The binder covers a surface of helices and loops, where charged side chains surround a few aromatic ones, on alpha-tocopherol transfer protein-like isoform X3 from Diabrotica. It is a nanobody (VHH), with binding loops CDR1, CDR2 and CDR3. All structures and rankings here are computed predictions, not measurements.

Target sequence: MILPYNFTADEVISVGRTSRTNVEAVKSSLKICNESYVPKELPDELIVEFLLACENDVEFAKTTISVHYRLKKEEPLLFDNYSGINPEIKELFDIWSISTLPTRTKENYSIHYFRLESSDLKKFNSITVLRSALMVVDITLNNNPPDGFIVIVDLNLAGLRHLTKLKYDLIKKFFCFIQEALPMRLKAIHVLNNNFIVTQFFNLIKTFVKNEVFERVSIR

Starting nanobody: QVQLQESGGGLEQAGDSLRLSCAASGLPISRYDMGWFRQAPGKEREFVAYIFQSSGATYYTNSVKGRFTISRDNAKNTVYLQMNSLKPEDTAVYYCARPSDARRPRLLGGYDYWGQGTQVTVSS

Numbering runs sequentially along each chain rather than by an antibody scheme, and residues are the binder's unless assigned to the target. Each variant is made from, and compared with, the current lead, initially the starting nanobody.

## Variant 1: position 102

In CDR3, A102 only grazes target F60, K210 and E212. What does A102->Q do?

Result: The variant ranks about level with the current lead and is not kept. Glutamine hydrogen-bonds to the backbone of target Q179 and both bonds to and lies against target K210. Immobilizing a flexible polar side chain may cost as much as these contacts return.

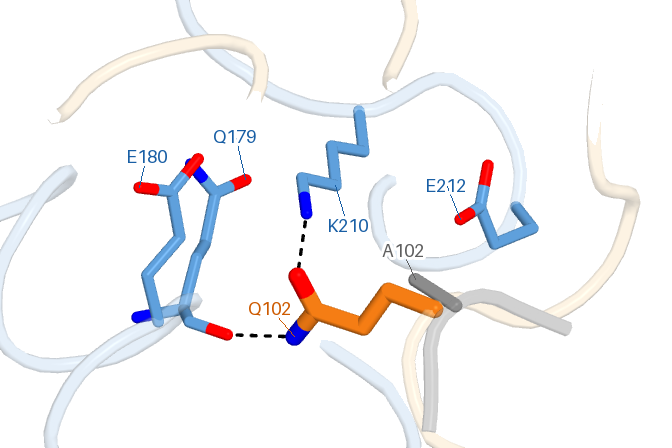
A102->Q near target Q179, E180, K210 and E212, with the old side chain gray, the new one orange and target residues blue. Each close-up shows one of several predicted models, with close polar atoms joined by dashes; a bond that most other predictions lack is treated as absent in the text.

## Variant 2: positions 54 and 55

Both CDR2 serines hydrogen-bond to target E180 through backbone and side chain. S54 also touches target C176, and the S55 backbone bonds to target R70. How do S54->I and S55->M fare together?

Result: The pair ranks far lower and is dropped. No reliable placement on the target emerges. Larger nonpolar groups probably disrupt the bonding around target E180, though neither replacement can be blamed alone.

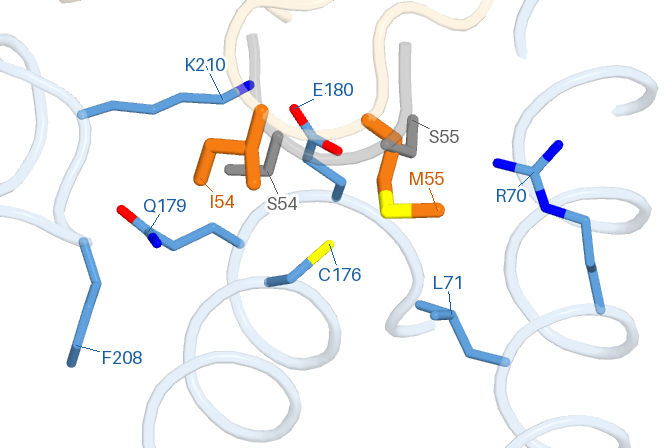
S54->I and S55->M near target R70, C176, Q179 and E180.

## Variant 3: positions 55 and 105

S55 bonds to target R70 and E180, while P105 in CDR3 rests against target F60. What follows from S55->G with P105->F?

Result: This variant scores far below the current lead, and its predicted position is too uncertain to give contacts. Glycine removes a hydroxyl, phenylalanine adds bulk, and both free the backbone, so either could unsettle its loop.

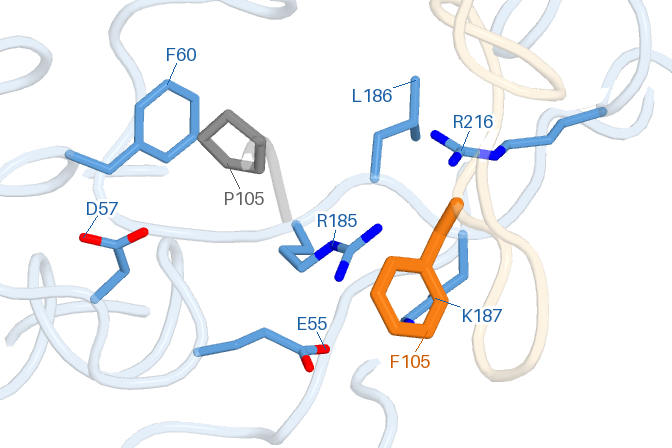
P105->F, overlaid on the earlier design's pose, near target E55, D57, F60 and R185.

## Variant 4: positions 31 and 103

R31 in CDR1 lies against target N211, their backbones hydrogen-bonded. R103 in CDR3 bonds to the backbone of target A53 and touches target F60 and R185. Where does R31->E with R103->K rank?

Result: It ranks far lower, with no trustworthy model of the complex. The cause could be the reversed charge at 31, the loss of arginine's broad hydrogen-bonding tip at 103, or both.

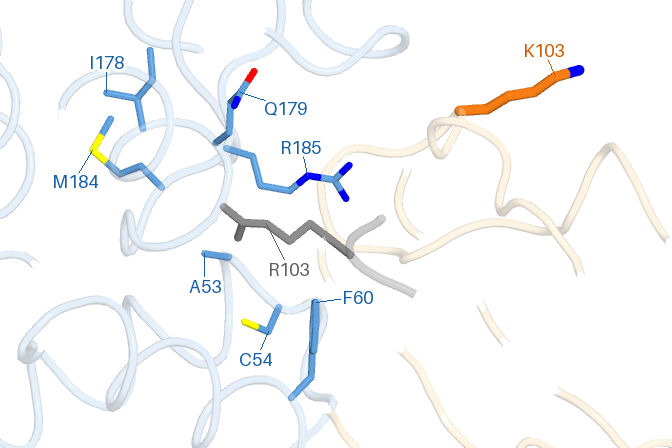
R103->K, overlaid on the earlier design's pose, near target A53, F60 and R185.

## Variant 5: position 59

Y59 in CDR2 sits against target E59. What is the effect of Y59->L?

Result: The variant ranks far higher and becomes the current lead. Leucine keeps the contact with target E59, which R106 in CDR3 now reaches too. A smaller, branched side chain may fit this helix better and let CDR3 settle beside it.

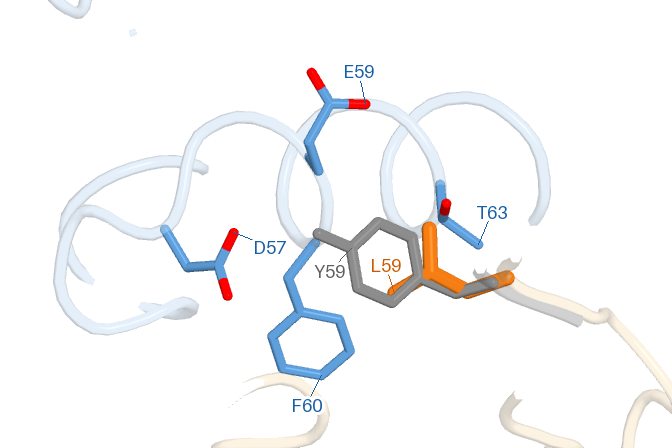
Y59->L near target D57, E59, F60 and T63.

## Variant 6: positions 99 and 102

In CDR3, P99 has no consistent contact with the target, and A102 now just brushes target E212. How does P99->S with A102->S compare?

Result: It scores above the current lead, and both replacements carry forward. S102 hydrogen-bonds to target E212 through backbone and side chain, while S99 still lacks a regular partner. The new bonds are a plausible reason, but removing proline may also help the loop adjust.

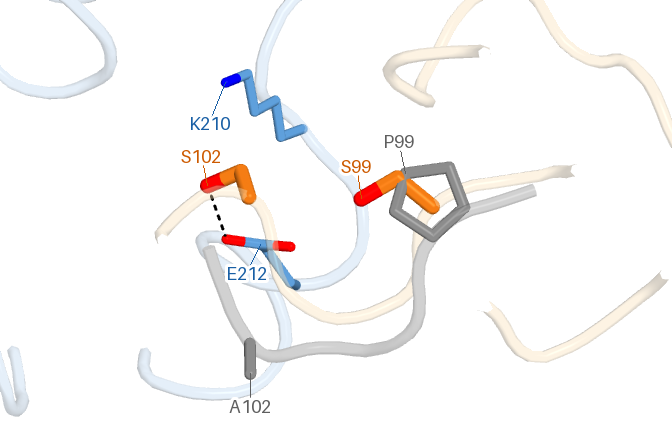
P99->S and A102->S with target K210 and E212, the old binder overlaid on the new pose.

## Variant 7: positions 31 and 107

R31 retains its contacts with target N211 and now bonds to the backbone of target K206. L107 in CDR3 has no regular target partner. What happens with R31->L and L107->K?

Result: The pair ranks higher, giving a new current lead. L31 keeps the backbone bond to target N211 and settles against target F208, while K107 finds no lasting contact. Leucine plausibly suits that aromatic ring and avoids positive charge near target K206, although K107 could contribute indirectly.

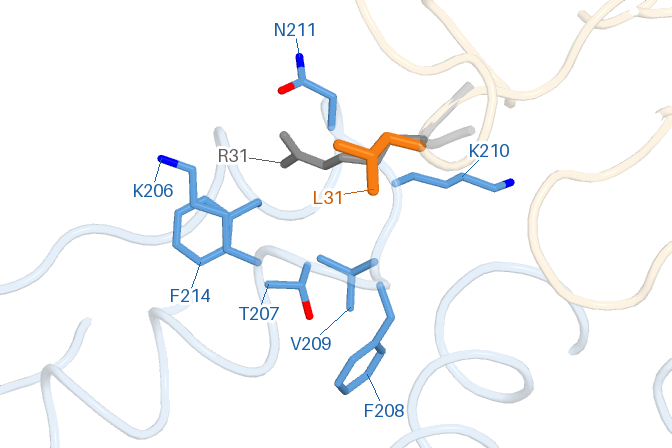
R31->L near target K206, F208 and N211.

## Variant 8: position 52

F52 in CDR2 lies against target F60, T63 and E180. What does F52->L change?

Result: The ranking hardly moves, so F52 stays. Of those partners, leucine keeps only target E180. S55 gains contact with target V67, and R103 loses its packing against target E55. Small shifts may compensate for the missing ring, which appears dispensable.

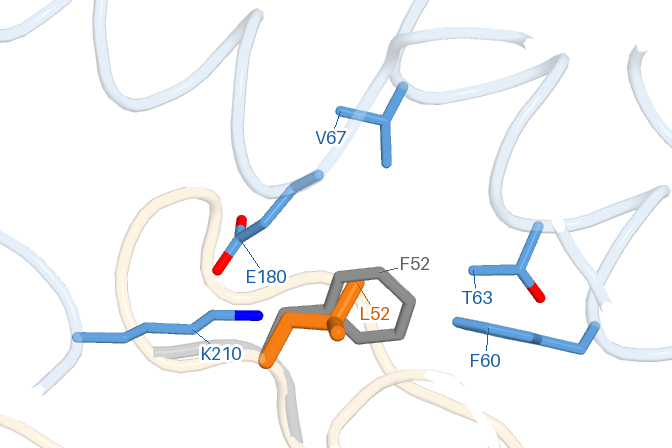
F52->L near target F60, T63, V67 and E180.

## Variant 9: positions 31 and 59

L31 touches target F208 and bonds to the backbone of target N211, while L59 meets target E59 and F60. How do L31->R and L59->Y, both starting residues, fare now?

Result: The variant scores below the current lead. R31 contacts target K206 and N211 instead of target F208 and N211, and Y59 adds a hydrogen bond to target D57. Repulsion between R31 and target K206 may matter, as may tyrosine's bulk, but this pair cannot separate them.

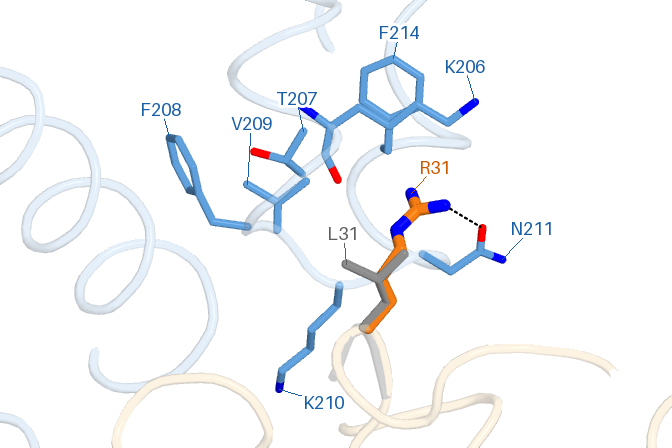
L31->R near target K206, F208 and N211.

## Variant 10: position 59

With L59 resting against target E59 and F60, what does L59->Y do alone?

Result: It also ranks lower, so leucine stays. Tyrosine touches target F60 and T63, F52 reaches target V67, and R103 loses its packing against target E55. This supports a preference for a smaller side chain at 59, and means variant 9 does not establish a penalty for R31.

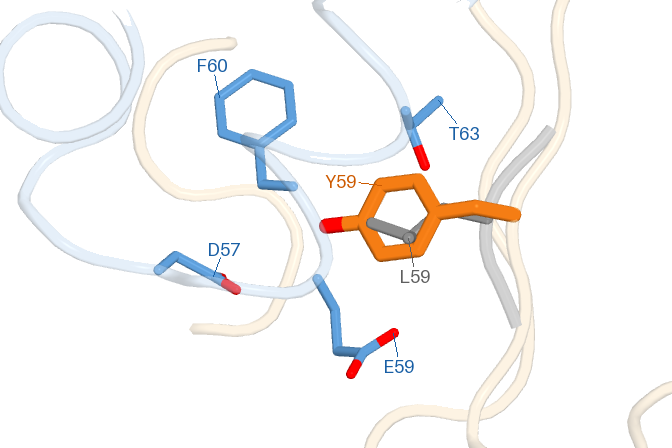
L59->Y near target D57, E59, F60 and T63.

## Variant 11: positions 31 and 106

L31 contacts target F208 and N211. R106 forms a salt bridge with target D57 and leans on target E59. Where does L31->Y with R106->L land?

Result: It scores below the current lead. Y31 keeps the backbone bond but loses target F208, and L106 touches target D57 without pairing with its charge. CDR2 contacts shift too, with Q53 losing a hydrogen bond to target Q179. Lost packing at 31 or the lost salt bridge could each explain the decline.

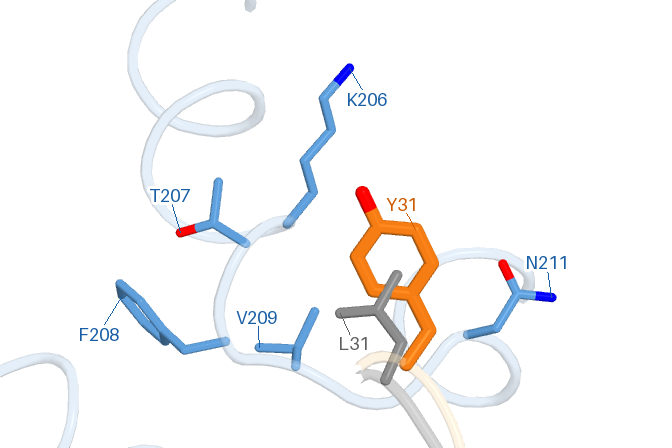
L31->Y near target K206, F208 and N211.

## Variant 12: positions 33 and 58

D33 in CDR1 lies against target K210 and forms a salt bridge with it, close to the like charge of target E180. T58 in CDR2 grazes target T63. What comes of D33->Q with T58->W?

Result: The variant ranks far lower. Q33 touches target K210 without the salt bridge, and W58 still only skims target T63. Among other shifts, Q53 loses its bond to target Q179 and L59 leaves target E59. The missing charge pair is a likely cause, though tryptophan's bulk could also disturb CDR2.

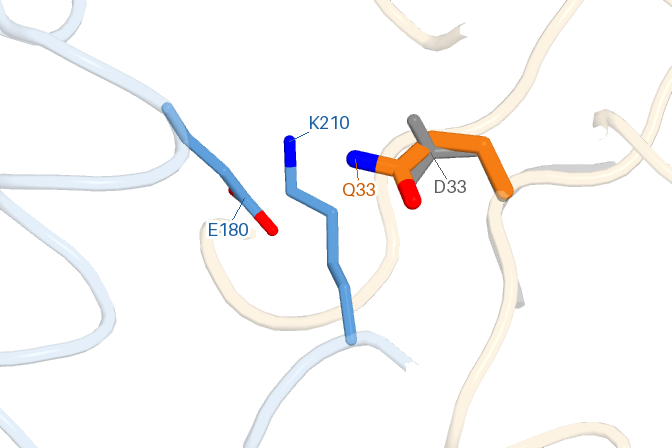
D33->Q near target E180 and K210.

## Variant 13: position 59

L59 contacts target E59 and F60. How does its isomer compare, in L59->I?

Result: The two rank about equally, and leucine is retained. Isoleucine meets target F60 and T63, S55 reaches target V67, and R104 loses its packing against target E55. Tyrosine has the same partners in variant 10 yet ranks lower, so size and aliphatic character seem to matter more than the exact contacts.

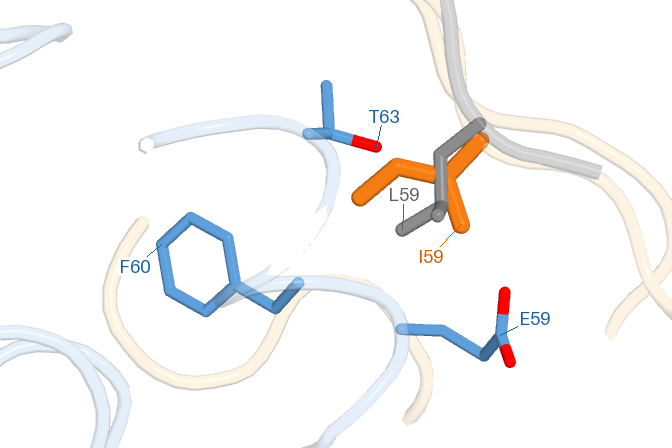
L59->I near target E59, F60 and T63.

## Variant 14: position 32

Y32 in CDR1 rests against target N211. What does Y32->L do?

Result: The replacement ranks lower. Leucine scarcely reaches target N211, and F52 loses target T63, although L31, S55 and L59 pick up contacts. Tyrosine's long, flat side chain probably supports the asparagine in a way leucine cannot.

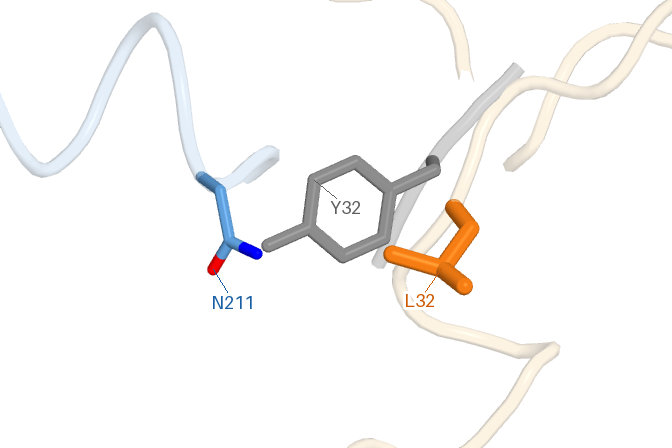
Y32->L beside target N211.

## Variant 15: positions 108 and 109

Neither L108 nor G109 in CDR3 consistently touches the target. What is the effect of L108->P with G109->E?

Result: The ranking is essentially unchanged, and the current lead stands. Neither new residue engages the target, which may be why such different chemistry is tolerated.

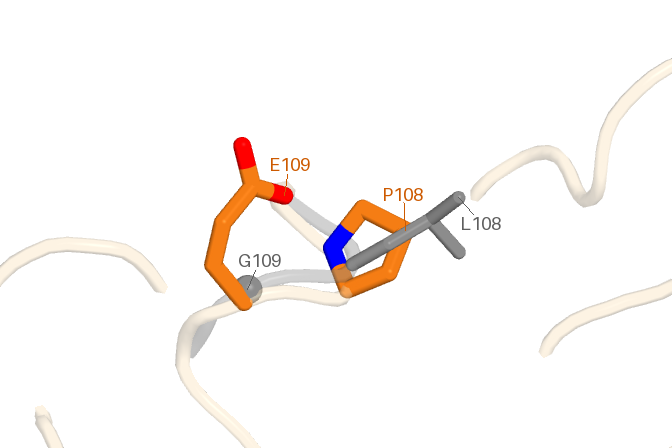
L108->P and G109->E, with no target residue near enough to draw.

## Variant 16: position 32

Y32 lies against target N211, to which neighboring L31 makes its backbone bond. How does Y32->P fare?

Result: The variant scores below the current lead. Proline makes no lasting target contact, L31 loses target F208 and N211, and D33 loses its packing against target K210, while L59 gains target T63. Beyond removing the aromatic ring, proline probably distorts the CDR1 backbone.

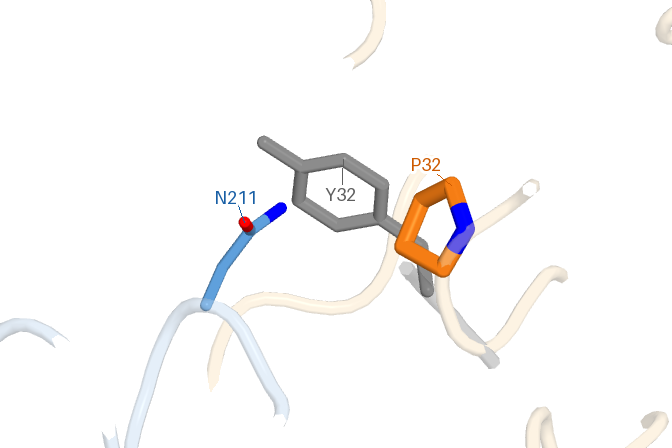
Y32->P beside target N211.

## The design and its interface

The best design is variant 7, which carries R31->L, Y59->L, P99->S, A102->S and L107->K. It ranks far higher than the starting nanobody, and its interface is predicted with confidence.

Final sequence: QVQLQESGGGLEQAGDSLRLSCAASGLPISLYDMGWFRQAPGKEREFVAYIFQSSGATLYTNSVKGRFTISRDNAKNTVYLQMNSLKPEDTAVYYCARSSDSRRPRKLGGYDYWGQGTQVTVSS

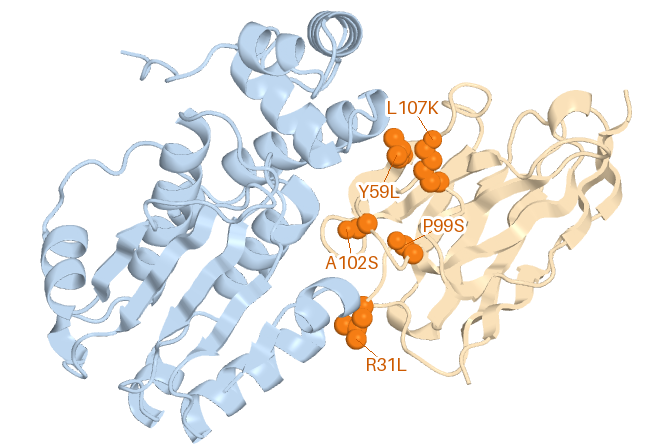
The whole final complex, with the target pale blue, the binder pale orange and side chains that differ from the start as orange spheres.

The predictions most clearly favor a branched aliphatic side chain at 59, leucine or isoleucine, against the helix bearing target F60, and tyrosine at 32 against target N211. Single replacements support both. Position 52 accepts phenylalanine or leucine, and 108 and 109 tolerate the pair of changes tried.

The other preferences rest on paired replacements and are less certain. In CDR1, the predictions favor leucine at 31 beside target F208 and a negative charge at 33 facing target K210. In CDR2, they favor small hydrogen-bonding serines at 54 and 55 around target E180. In CDR3, they favor serine at 102 for target E212, proline at 105 against target F60, and arginines at 103 and 106 for target E55 and D57. R104 and framework K65 add modelled salt bridges to target E55 and E59, respectively, but are untested.

The predictions argue against tyrosine at 59 and leucine or proline at 32. More tentatively, they advise avoiding bulky nonpolar groups at 54 and 55 and keeping the charges at 33 and 106 intact.